Mutating a nanobody against a Streptomyces GntR family regulatory protein

The target is a GntR family regulatory protein from Streptomyces, possibly just one domain of it: MVWRAYLVQVIEFAPDRPRWRQVADVIRQRIADGTYQPGTRVPSVVEMLEEFGIATTTGQKVHRGLRSEGLIYTESGMGSFVSRNAAEILKAAARSSDGS

The starting nanobody, numbered sequentially rather than by an antibody scheme: QVQLVESGGGLVQPGGSLRLSCAASGFTLSEYLMSWVRQAPGEGFEWVSSINARGIILDGDSAKGRFTTSRDDAKNTLYLQMSNLQPEDTGVYYCATGGGPDEIGAYDSWGQGTQVTVSS

Co-folded model of the target and the binder:
């Protein structure tokens, strides 16, 4: 019971936006609020299938999108990790999208 | 075939300016985190700046206040405008696909580099 209170709920996907982008938004929010600290692992493609019910190819798109933003980096054989610059990127992105 | 080709390097006097270009082919440059990296003779790579897919620019300490990174999506080209150049800026400048300062050794694609020499 207690551990359930701390689990992220399965998100309800909006039908007018790609699922990979919606999952990327969840991961981005977890980075922004400190749930994922710089230098720590983000969910793998398999873990995203288990948590969000998305296909592995969709999970690969999530990781690619986050890497293209500079929010995560990948170490071969070890996984994907939160960039040390993630907070700066998120602050800068909030200023660029102010009012939208 | 993915290719990155840097140009615009040369010899300048201290205080001078240069504009470096990085022409990309075989992929859409604006879909990737792109970085400028430099290497002085006998030294390791130093991250200079990055621009992410959303157009957010991150500057390293060497770039702040002096270098401006930009991107022309229509030409699929990355730029580095350098000003107030000093001898310490001498080196080979590379563009690369990859995540900022955290993973320089793991960048996916690199150009051949363009030489910048700052000397009186």

Every structure and every effect on binding described here is a computed prediction, not a measurement.

Would L33F, in CDR1, change how the starting nanobody binds? Yes, it is predicted to bind more strongly. Leucine lies against target S68 and G70, where a helix gives way to a loop. The larger phenylalanine also reaches target E69, which may improve the fit. In CDR3, P101 now meets target N85, and E103 hydrogen bonds to the backbone of target R84. This variant becomes the parent, the design on which further mutations are made.

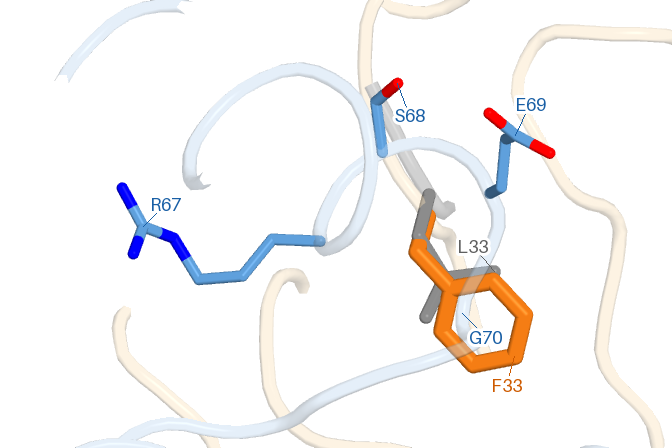
L33F beside target R67, S68, E69 and G70, with the old side chain gray, the new one orange and target residues blue. These views use one predicted model apiece and draw its polar contacts as dashes; the description keeps to bonds found in a majority of the models.

Can I order F33P, I56R, G100S and E103D together without worrying about losing binding? No, predicted binding drops sharply. In the parent, F33 covers target S68 to G70, I56 rests on target A92 and A93, G100 grazes target Y73 and S83, and E103 bonds to the target's R84 backbone. The variant has no reliable placement on the target, and no single mutation can be blamed. The parent stays.

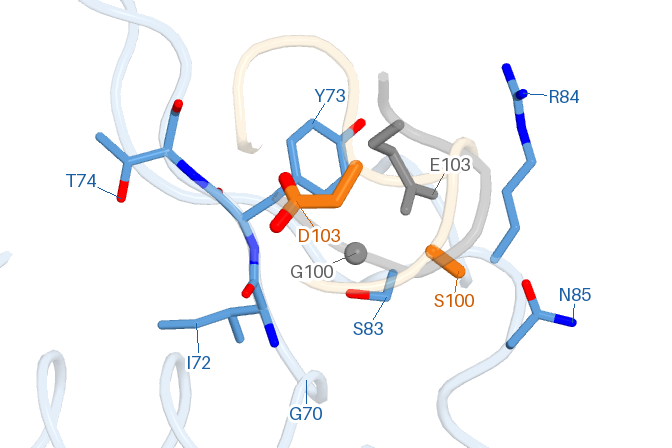
E103D and G100S laid onto the parent's pose, near target Y73, S83, R84 and N85.

Say we engineer N52L into CDR2: gain, loss, or no real change in binding? A large predicted loss. Asparagine sits against target E69 and hydrogen bonds to its backbone. A leucine side chain cannot make that bond, which may be why no convincing complex forms. N52 is kept.

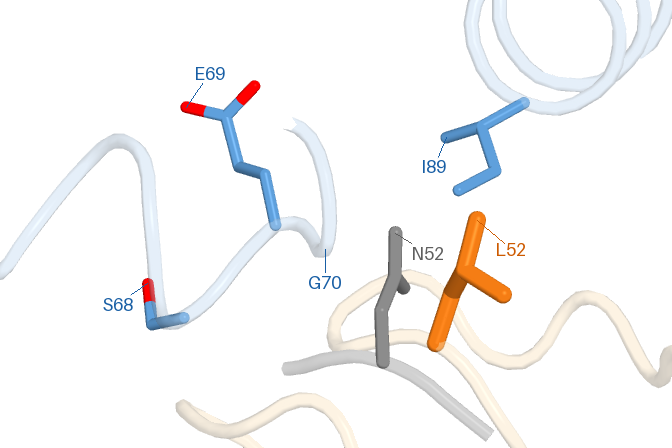
N52L with target S68, E69, G70 and I89.

What does F33W do to affinity for the target? It greatly reduces the predicted affinity. Phenylalanine fits along target S68, E69 and G70, whereas with tryptophan the nanobody's position becomes uncertain. The double ring is plausibly too bulky for a site that accepts leucine and phenylalanine. The variant is dropped.

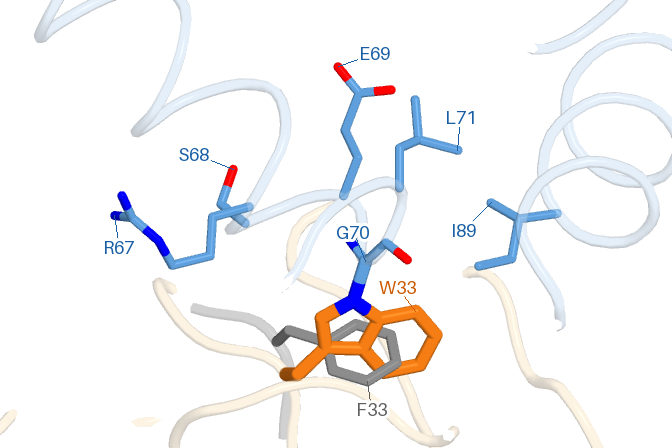
F33W with target R67 to L71 and I89.

Does D102E, in CDR3, weaken or strengthen binding? It strengthens predicted binding greatly. Aspartate only brushes target R84 and N85. Glutamate settles against N85 and hydrogen bonds to it through both backbone and side chain, while the neighboring binder residue E103 gains a hydrogen bond to target S83. Since the charge is unchanged, the extra reach of one methylene group is the likely benefit. The new parent carries L33F and D102E.

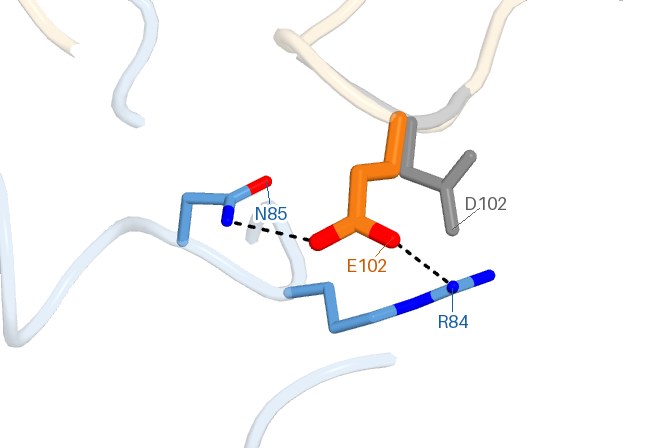
D102E with target R84 and N85.

Would F33N, R54E, G99M and E103Q together leave the nanobody binding any differently from the parent? Yes, it is predicted to bind far more weakly. The mutations replace the ring over target S68 to G70, reverse a charge beside target E69, add bulk near target I72 and Y73, and neutralize the glutamate bonded to target S83 and R84. No trustworthy structure emerges to show which matters most, and none is carried forward.

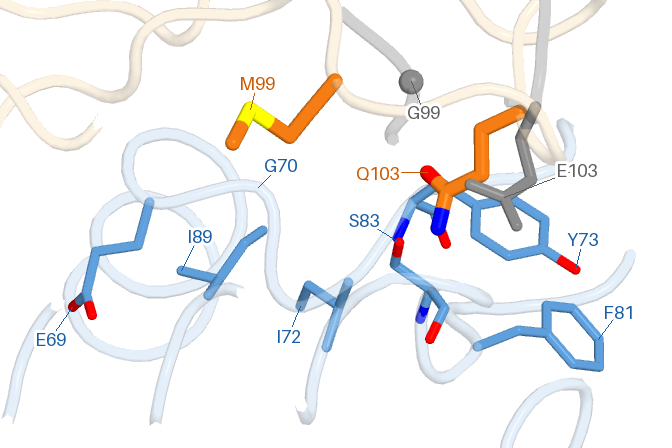
E103Q and G99M laid onto the parent's pose, near target I72, Y73, F81 and S83.

Can L58W go into CDR2 without costing any binding? No, a steep fall is predicted. Leucine lies against E88 and I89 on a target helix, where it suits the nonpolar isoleucine. Tryptophan leaves the binding mode unresolved, perhaps because its rigid ring cannot fit the same space. L58 stays.

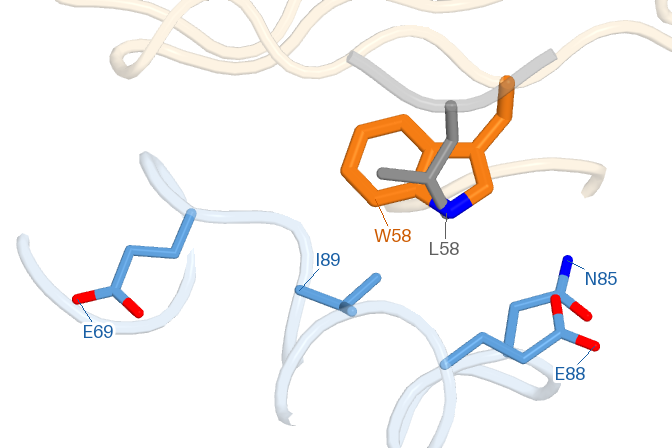
L58W with target E69, N85, E88 and I89.

Suppose we put G99Y into CDR3: is that a gain, a loss, or no real change? A large loss of predicted binding. Glycine makes only glancing contact with target I72 and Y73, yet the tyrosine variant cannot be placed with confidence. Lost contacts hardly explain this; glycine may leave necessary room or permit a particular loop shape. The parent is retained.

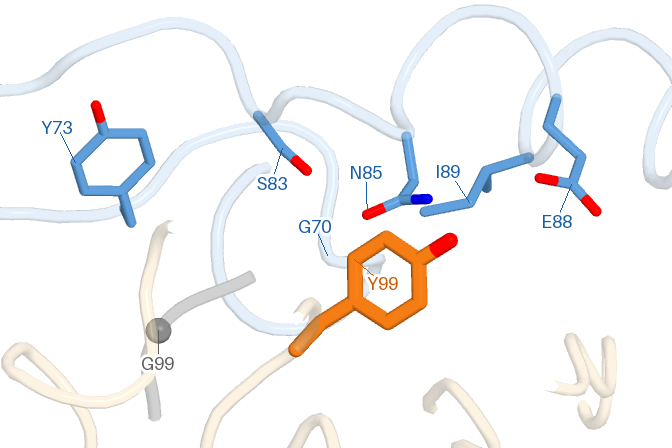
G99Y laid onto the parent's pose, near target G70, Y73, S83, N85 and I89.

How does I56S, in CDR2, affect affinity? It lowers the computed affinity. Isoleucine covers target A92 and A93, a small hydrophobic patch on a helix, while the short, polar serine scarcely reaches A92. Binder E103 gains a salt bridge with target R84, but this apparently does not repay the lost packing. I56 is kept.

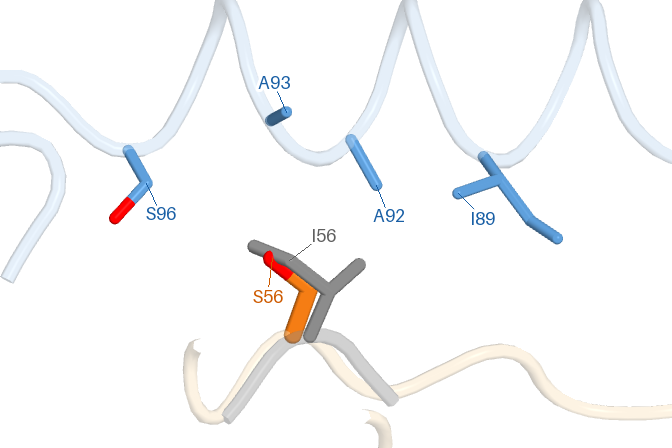
I56S with target I89, A92, A93 and S96.

Does G105E, in CDR3, weaken or strengthen binding? Neither; predicted binding is about steady. Glycine has no consistent contact, and glutamate brings a negative charge close to target E75. Meanwhile, binder E102 gains a backbone hydrogen bond to target R84, and binder E103 forms a salt bridge with that arginine. The repulsion and the gains may roughly cancel. The parent is unchanged.

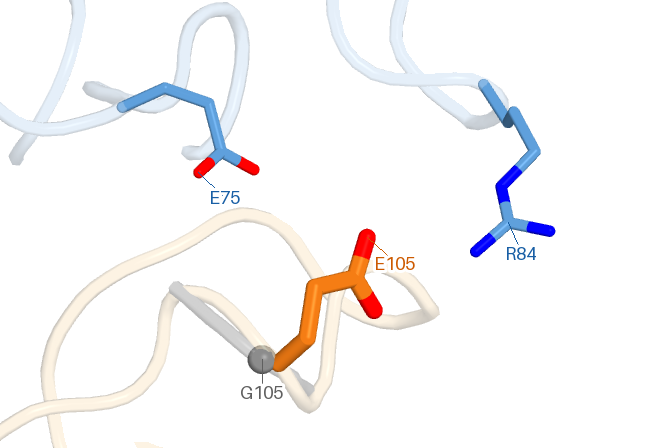
G105E with target E75 and R84.

Would the E103H variant bind any differently from the parent? Yes, more weakly in the prediction. Histidine keeps glutamate's contacts with target Y73 and S83 and its bond to the target's R84 backbone, but loses the hydrogen bond to S83. Binder E102 also loses a hydrogen bond to target N85. A carboxylate seems better suited to this polar network, and E103 remains.

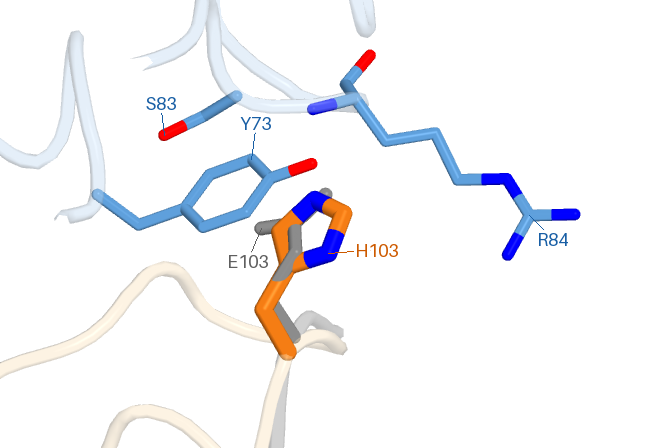
E103H with target Y73, S83 and R84.

Can I make E103G and count on keeping the binding? No, binding is expected to drop. Glycine holds none of glutamate's contacts with target Y73, S83 and R84. Binder E102 takes over Y73 and S83 but gives up a hydrogen bond to target N85. Binder L58 gains contact with N85 as P101 loses it, and binder R54 leaves target E69. This reshuffling suggests that E103 helps hold the interface in register, and the variant is set aside.

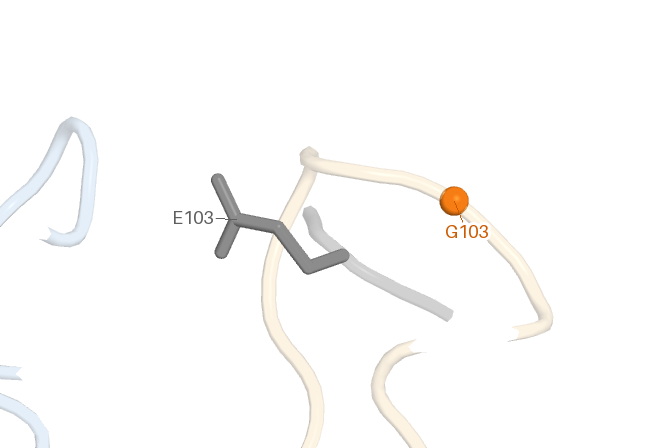
E103G with the parent laid onto the variant's pose, and no target residue close enough to be drawn.

Say we combine F33L, A53S, R54L and G105E: gain, loss, or no real change? A predicted gain in binding. S53 keeps alanine's backbone bond to target S68 and adds hydrogen bonds to that residue's side chain and backbone, as a hydroxyl can. L54 still rests on target E69, without arginine's positive charge near target R28. L33 touches target G70 and bonds backbone to backbone with S68, though it lacks the ring's broader packing. E105 again sits near the like charge of target E75.

The new bonds and the relief of repulsion at position 54 are plausible causes, but only G105E has been tried alone on this parent, with little effect. All four mutations pass into the new parent.

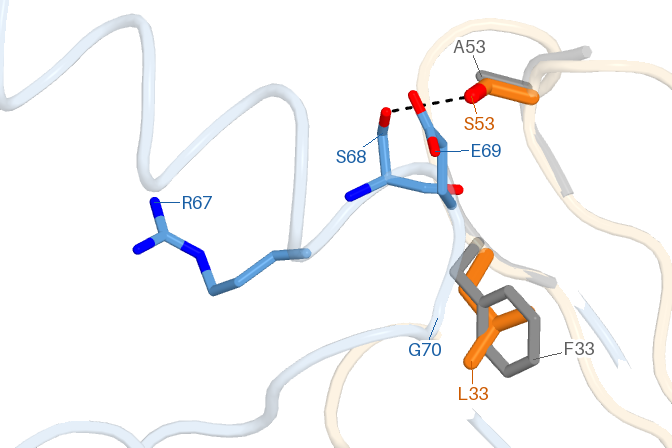
F33L and A53S with target R67, S68, E69 and G70.

What do L33N, S53A, L58R and G99F together do to affinity? They sharply reduce it in the prediction, leaving no dependable bound structure. The variant removes the hydroxyl bonded to target S68, puts polar or charged groups where leucines meet target G70 and I89, and adds a ring near target I72 and Y73. Any of these could contribute. The parent stands.

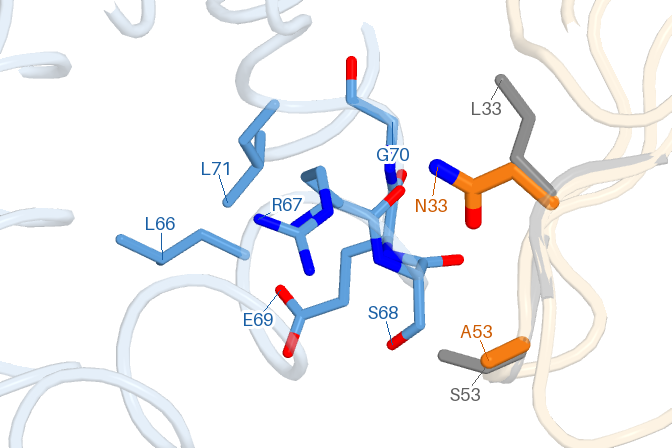
S53A and L33N laid onto the parent's pose, near target L66 to L71.

Does P101R, in CDR3, weaken or strengthen binding? It weakens predicted binding severely. Proline rests on target N85, whereas arginine makes a backbone hydrogen bond to N85 and a salt bridge with target E88. However, binder E102 loses its packing and hydrogen bonds with N85. Proline's rigidity probably positions E102, which appears to be worth more than the new charge pair. P101 is kept.

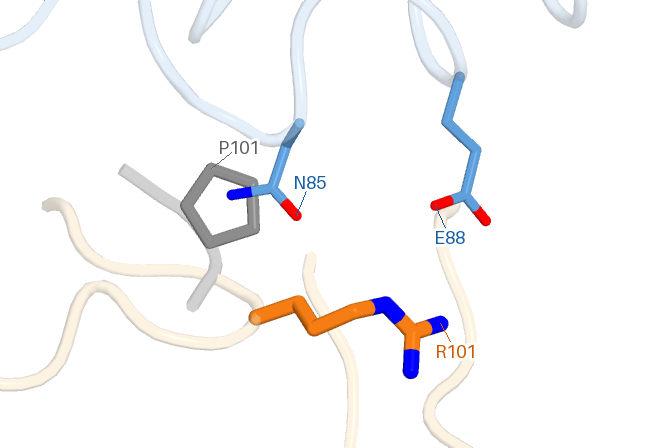
P101R with the parent laid onto the variant's pose, beside target N85 and E88.

Would E31Q, I56Y, G99M and G100L together change binding? Yes, it is predicted to be much weaker. E31Q removes the charge behind a CDR1 salt bridge with target R64, I56Y puts a large ring by target A92 and A93, and both CDR3 glycines near target Y73 acquire bulky side chains. The complex is too uncertain to interpret, and the effects cannot be separated. The variant is dropped.

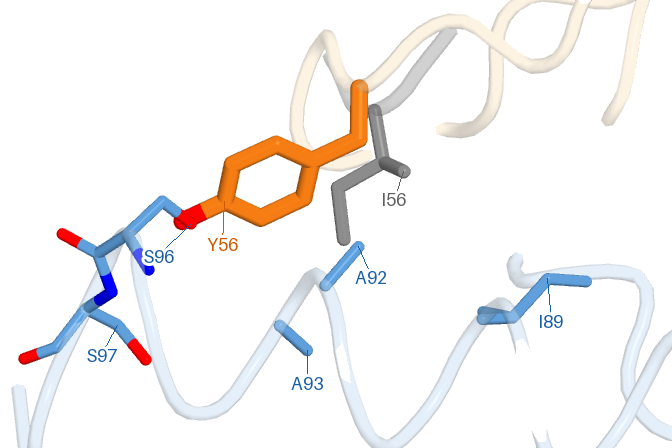
I56Y laid onto the parent's pose, near target I89, A92, A93 and S96.

The best design overall carries A53S, R54L, D102E and G105E, with position 33 back at leucine. Its interface is modelled with confidence, and it is predicted to bind far better than the starting nanobody.

Its sequence: QVQLVESGGGLVQPGGSLRLSCAASGFTLSEYLMSWVRQAPGEGFEWVSSINSLGIILDGDSAKGRFTTSRDDAKNTLYLQMSNLQPEDTGVYYCATGGGPEEIEAYDSWGQGTQVTVSS

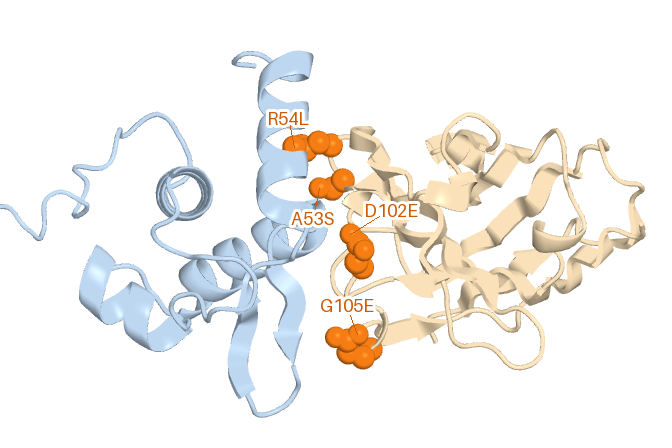
The final complex, with the target pale blue, the binder pale orange and side chains that differ from the start as orange spheres.

Against this target, the predictions favor a polar CDR3 anchor: glutamate at 102 to reach target N85, glutamate at 103 to engage target Y73, S83 and R84, and proline at 101 beside them. Along target S68 to G70, they favor leucine or phenylalanine at 33 and a hydrogen-bonding asparagine at 52, with serine at 53 and leucine at 54 supported only as part of a combination. The target helix from E88 to A93 suits medium-sized aliphatic side chains, isoleucine at 56 and leucine at 58. Binder E31 pairs with target R64, though its contribution is never tested alone.

The predictions argue against tryptophan at 33 or 58, leucine at 52, serine at 56, bulk in place of glycine at 99, and histidine or glycine at 103. They also disfavor arginine at 101, whose new salt bridge comes at the expense of binder E102's hold on target N85.